User: My target is a putative pterin-4-alpha-carbinolamine dehydratase from Actinomycetota.

Target: MAWHEEGSALVQDYEFGDFAGAIRFVNEVARLAEAKGHHPDILIHGWNKVRLTLSTHTSGTVTDLDRGLAADIDDL

Starting nanobody: EVQLVESGGGLVQPGGSLRLSCAASGFIFDRATMSWVRQAPGKGLEWVSYITLYYNMLNYADSVKGRFTISRDNSKNTLYLQMNSLRAEDTASYYCARSESLKSLDDVWGQGTLVTVSS

Co-folded model of the target and the binder:
Amino acid sequence: MAWHEEGSALVQDYEFGDFAGAIRFVNEVARLAEAKGHHPDILIHGWNKVRLTLSTHTSGTVTDLDRGLAADIDDL
Amino acid sequence: EVQLVESGGGLVQPGGSLRLSCAASGFIFDRATMSWVRQAPGKGLEWVSYITLYYNMLNYADSVKGRFTISRDNSKNTLYLQMNSLRAEDTASYYCARSESLKSLDDVWGQGTLVTVSS
Repeated sequence: MAWHEEGSALVQDYEFGDFAGAIRFVNEVARLAEAKGHHPDILIHGWNKVRLTLSTHTSGTVTDLDRGLAADIDDL
Repeated sequence: EVQLVESGGGLVQPGGSLRLSCAASGFIFDRATMSWVRQAPGKGLEWVSYITLYYNMLNYADSVKGRFTISRDNSKNTLYLQMNSLRAEDTASYYCARSESLKSLDDVWGQGTLVTVSS
């Protein structure tokens, strides 16, 4: 799994076999985000695709919070 | 014990289509990853596609994107690979495999099914 940097954010794109699977994944990402107090932008699009964007608005750069959340999401 | 049995291979002309099946016995619904991996004659293994069982998350090698579709039927414990617009370079033995995670590759393998794309 390779997150890539786009500007000041980490970005990952996902494709799913159905909408329900995409929603299950997003719900787990939301649980991790609430636990860390650090929230990604979550885009569900094309019925079966998800884009996650992790950034730290106060710093304007990718931070250890962003990288930590990315690591937790990769362990799902 | 999980066992994987592939079928559906054969001889097909370029531009043709085949659907491969992978029947899993002993399969339980969990967080495992199911994959298709192929080996062309005299070549190394090439990863083709995967699906995660819990989230139904999909991915494809660039060489097959837009032509191959991975799927499964939960009621039959069967993994599929729909191969369209086949090319000579798709000639290979195709294996399905199960792994514990994306980082832990290929704990259980099938016997393979041969696909030959030739005019």

What is the binding site like?

Model: It combines target strand residues Y14 to F16, loop residues G17 and D18, a helix bearing R24, F25 and E28, and the C-terminus. Numbering is sequential along each chain. The binder's CDR2, at positions 54 to 58, supplies most contacts, while its CDR3 residue K103 forms a salt bridge with target D75. All structures and outcomes here are computed predictions, untested by experiment.

User: Were the binder to carry N56K, how would it fare?

Model: Likely far worse than the reference, currently your starting design. Binder N56 hydrogen-bonds to the target's G17 backbone and to D18. Lysine might seem suited to that aspartate, but this candidate has no reliable placement.

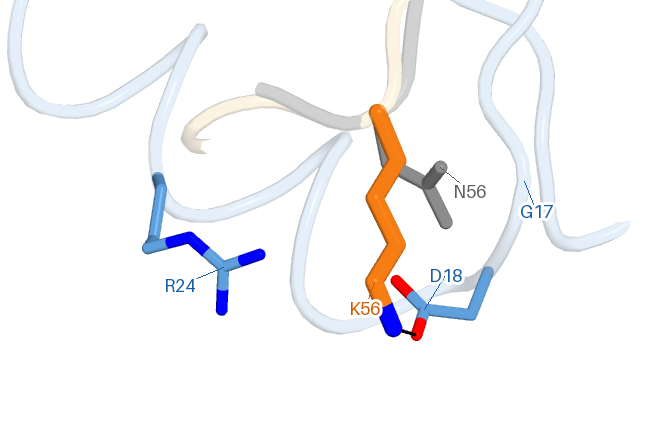
N56K near target G17, D18 and R24, with the old side chain gray, the new orange and target residues blue. The close-ups each come from a single predicted structure, whose polar contacts are dashed; the text goes by what most predictions agree on, which may be fewer bonds.

User: I only have budget for improvements. Does Y55R/M57V qualify?

Model: It doesn't; predicted binding drops sharply. Binder Y55 lies against target F16, R24, F25, E28 and L76, and binder M57 against Y14, F16 and F25. No convincing complex emerges, perhaps because adding charge and shortening a side chain spoil this largely hydrophobic packing.

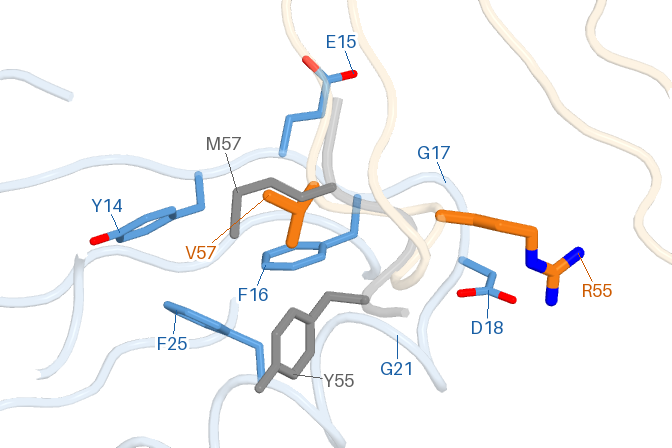
Y55R/M57V laid onto the earlier pose, near target Y14, F16 and F25.

User: What is the net effect of L58G?

Model: A large predicted loss. Binder L58 pairs its backbone with target E15 and rests against E15, F16 and G17. Glycine removes the side chain and adds flexibility, which may explain why docking becomes uncertain.

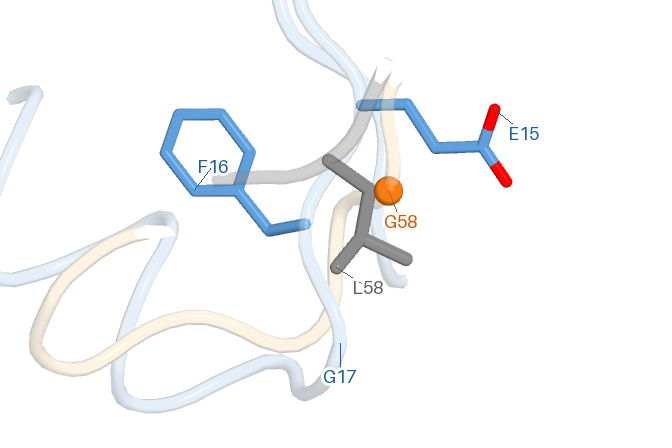
L58G laid onto the earlier pose, beside target E15, F16 and G17.

User: Consider Y55F/E100L. Does it raise, lower or preserve binding?

Model: It raises predicted binding and becomes the reference. Binder F55 keeps tyrosine's packing partners, so the hydroxyl appears dispensable. CDR3 position 100 has no lasting target contact before or after. Either replacement could be responsible.

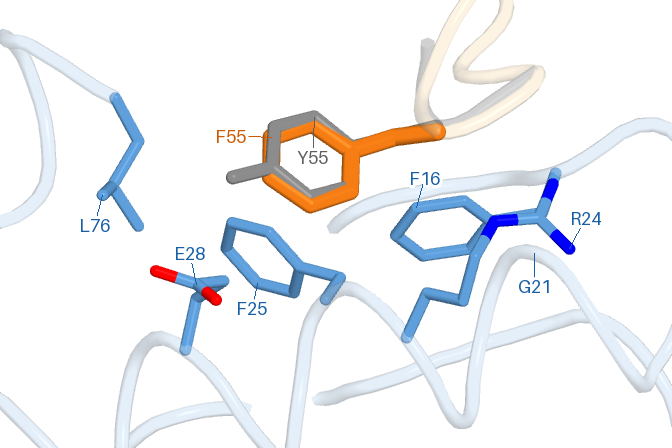
Y55F among target F16, R24, F25, E28 and L76.

User: How does N56T/L58N alter recognition of the target?

Model: Predicted recognition worsens greatly, leaving no dependable binding orientation. Branched threonine may fit poorly by target G17 and D18, and polar asparagine may be a poor substitute for leucine against target F16.

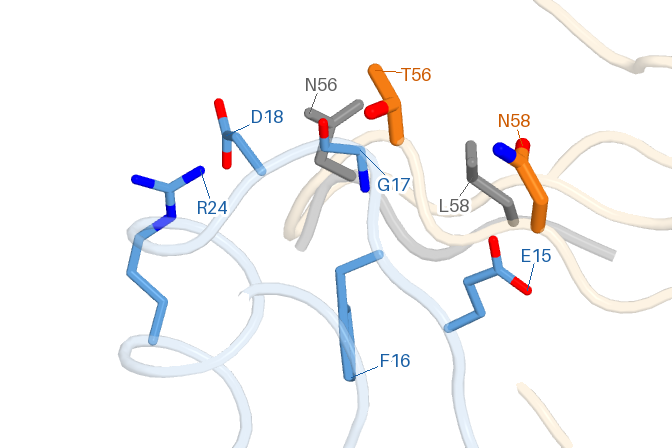
N56T/L58N beside target E15 to D18.

User: How would the binder fare with N56Q/L58H?

Model: Likely far worse than the reference. Both positions keep their hydrogen bonds, but H58 lacks leucine's contact with target G17. Binder Y50 and Y54 gain packing against target M1 and R24, respectively. These modest shifts don't readily explain so large a loss.

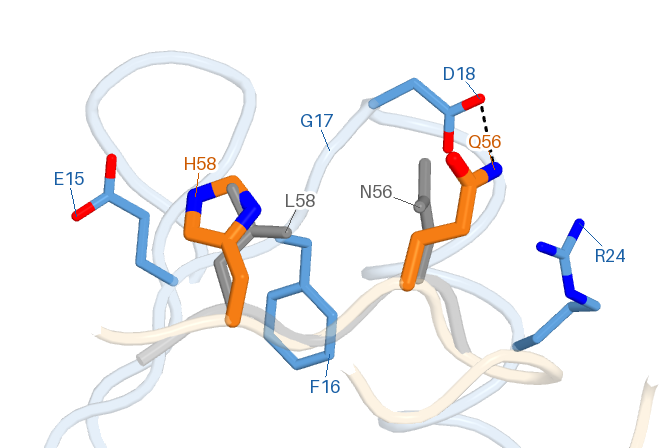
N56Q/L58H beside target E15 to D18.

User: Does T33V qualify for my budget?

Model: It qualifies; predicted binding goes up, and the reference now includes it. Neither residue at this CDR1 position steadily touches the target, and binder N56 stops packing against target G17. The contacts don't explain the gain; an effect on loop shape is possible.

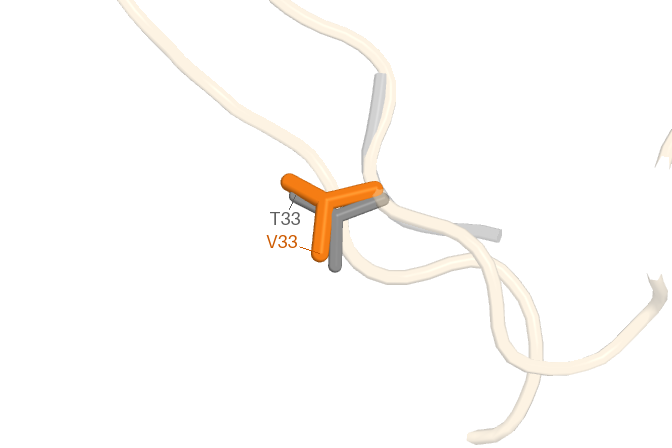
T33V, with no target residue close enough to draw.

User: What is the net effect of Y54D/F55W/N56S/L58W?

Model: A large net loss in modelled binding. In the reference, binder Y54 makes a backbone hydrogen bond to target R24, alongside the contacts of binder F55, N56 and L58. This candidate cannot be placed reliably. Two tryptophans may crowd the interface, though no single replacement can be blamed.

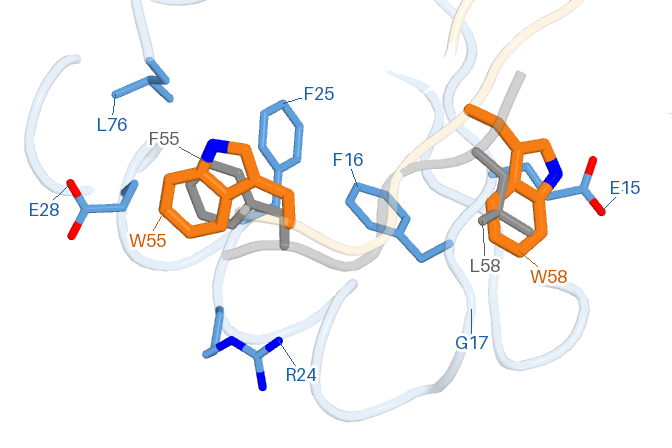
F55W and L58W near target E15, F16, F25 and L76.

User: Does M57R/L58F raise, lower or preserve binding?

Model: It lowers predicted binding steeply, with no trustworthy complex. Binder M57 nestles against target M1, Y14, F16 and F25 in the reference. Arginine's charge may be costly in those nonpolar surroundings, and phenylalanine may not fit leucine's place.

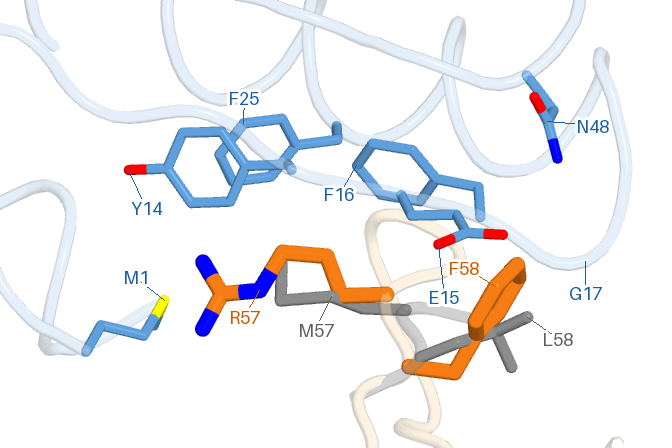
M57R/L58F laid onto the earlier pose, near target M1, Y14, F16 and F25.

User: How does Y50R/F55H alter recognition?

Model: Recognition is expected to worsen greatly. Binder position 50 only grazes target M1 either way. H55 gains a hydrogen bond to target E28 but loses target L76, while binder N56 regains packing against G17. The new bond may not compensate for a less hydrophobic ring, although Y50R could also contribute.

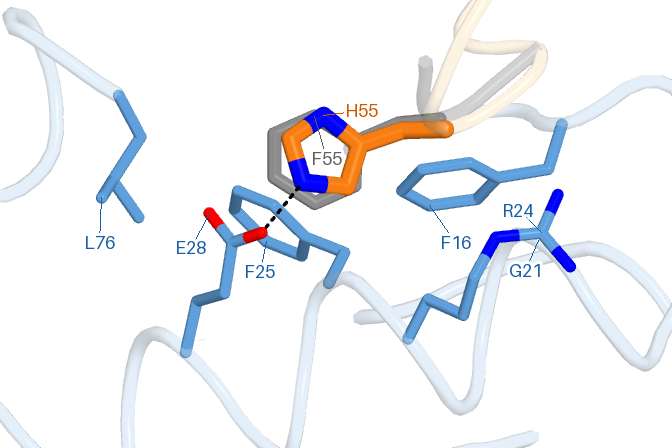
F55H among target F16, F25, E28 and L76.

User: Were the binder to carry F55W alone, how would it fare?

Model: Likely far worse than the reference. Tryptophan still meets target F16, R24, F25 and E28 but loses L76, and binder N56 again settles against target G17. The larger ring probably fits this patch less well, suggesting that aromatic character alone is insufficient.

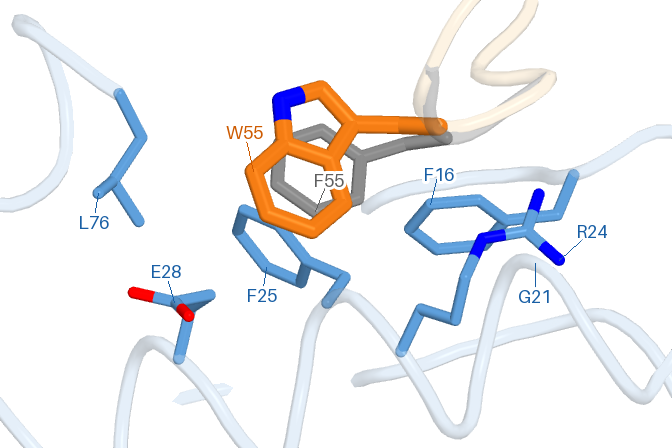
F55W among target F16, F25, E28 and L76.

User: Does L58D earn a place in my budget?

Model: It doesn't; computed binding falls heavily, and the binder's placement becomes uncertain. Aspartate would trade leucine's nonpolar packing for a negative charge beside target E15, which may repel it.

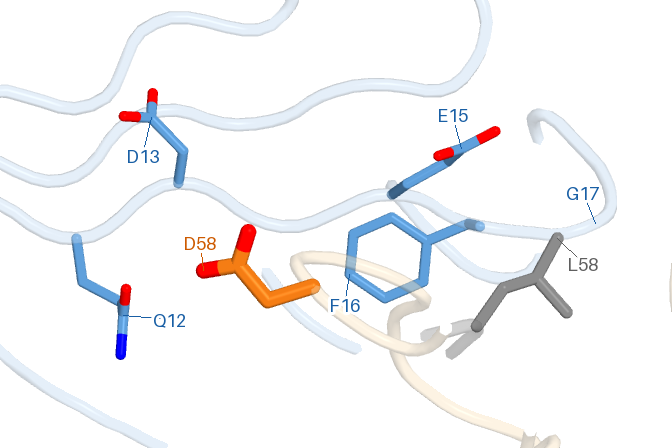
L58D laid onto the earlier pose, near target D13, E15, F16 and G17.

User: What is the net effect of F55H/N56V/L58I/L102N?

Model: A large predicted loss, without a credible docked structure. Binder L102 in CDR3 has no stable contact to lose, so the CDR2 changes are likelier causes. Histidine makes position 55 more polar, valine offers no side-chain hydrogen bond to target D18, and isoleucine reshapes position 58.

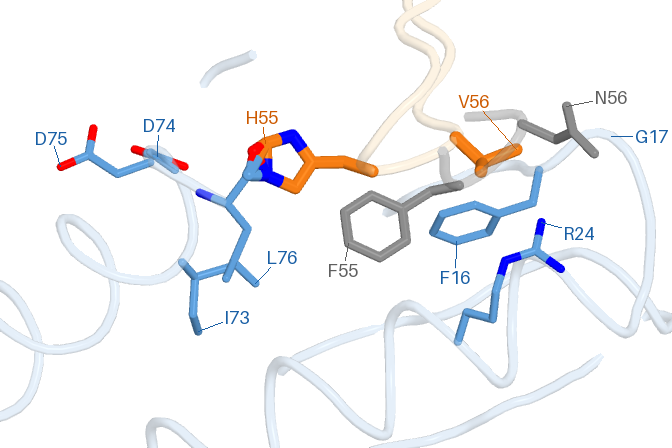
F55H and N56V near target F16, G17, R24 and L76.

User: Consider Y54L/N56D/L58I/K103E. Does binding rise, fall or hold?

Model: It is predicted to fall sharply, although the backbone hydrogen bonds survive. Binder D56 gains a salt bridge with target R24 but sits near negatively charged D18. Binder I58 loses packing against target E15, and K103E turns the salt bridge with target D75 into a like-charge pairing. Repulsion plausibly contributes, but these effects cannot be separated.

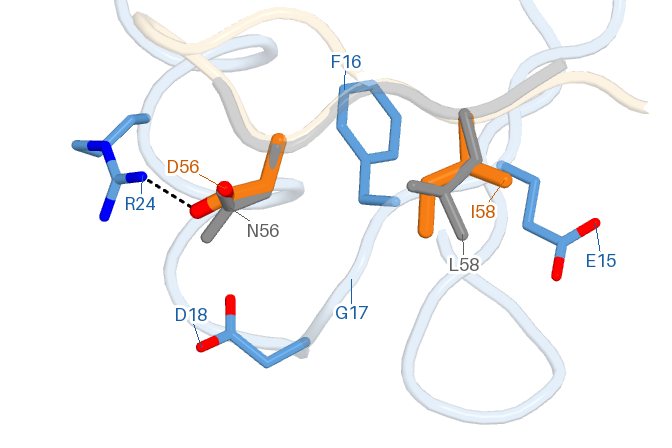
N56D and L58I near target E15, D18 and R24.

User: How does N56G alter recognition?

Model: Modelled recognition worsens. Glycine keeps the backbone bond to target G17 but loses the bond to D18, and binder L58 loses its contact with target G17. This suggests that asparagine's side chain adds something beyond backbone pairing.

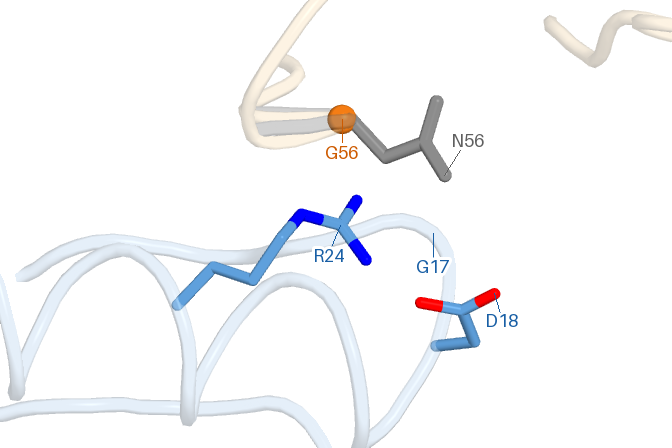
N56G beside target G17, D18 and R24.

User: How would the binder fare with F29S/A32S/Y54R/S101G?

Model: Likely better than the reference, so all four replacements carry forward. Binder R54 keeps the backbone bond to target R24 and adds a salt bridge with target E28, though it also approaches positively charged target R31. Binder positions 29, 32 and 101 make no persistent contact before or after. The bridge is a plausible cause, but no candidate isolates it.

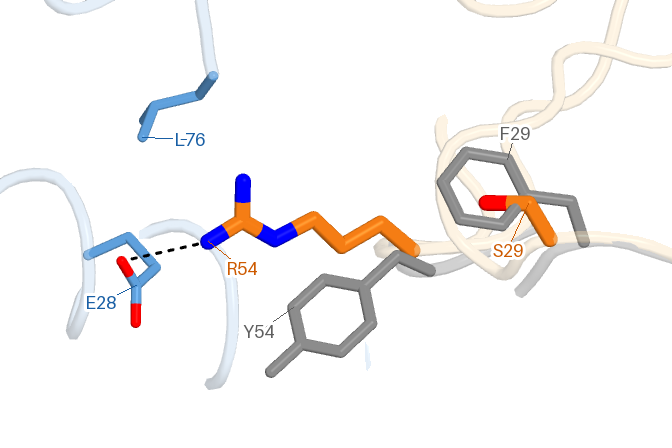
Y54R and F29S, with target E28 and L76.

User: Which design is best overall?

Model: The one carrying F29S/A32S/T33V/Y54R/Y55F/E100L/S101G. It is predicted to be far better than the start, with a confidently modelled interface.

Its sequence: EVQLVESGGGLVQPGGSLRLSCAASGFISDRSVMSWVRQAPGKGLEWVSYITLRFNMLNYADSVKGRFTISRDNSKNTLYLQMNSLRAEDTASYYCARSLGLKSLDDVWGQGTLVTVSS

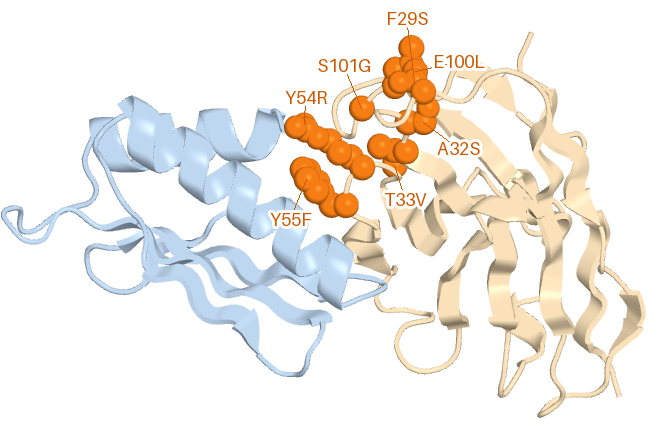
The final complex, with the target pale blue, the binder pale orange and side chains that differ from the start as orange spheres.

User: What does this target want from a binder?

Model: The predictions favor a CDR2 that pairs its backbone with target E15 and G17 while covering the hydrophobic surface around F16 and F25. On the binder, that means phenylalanine or tyrosine at 55 reaching target L76, asparagine at 56 bonding to target D18, methionine at 57 against the aromatic patch, and leucine at 58 along the strand. Binder R54 and K103 complement target E28 and D75, although neither is assessed alone.

The predictions disfavor tryptophan at binder position 55, lysine or glycine at 56, and glycine or aspartate at 58. More tentatively, the combined replacements argue against charged or more polar side chains at 55 and 57, and against acidic ones facing target D18 or D75.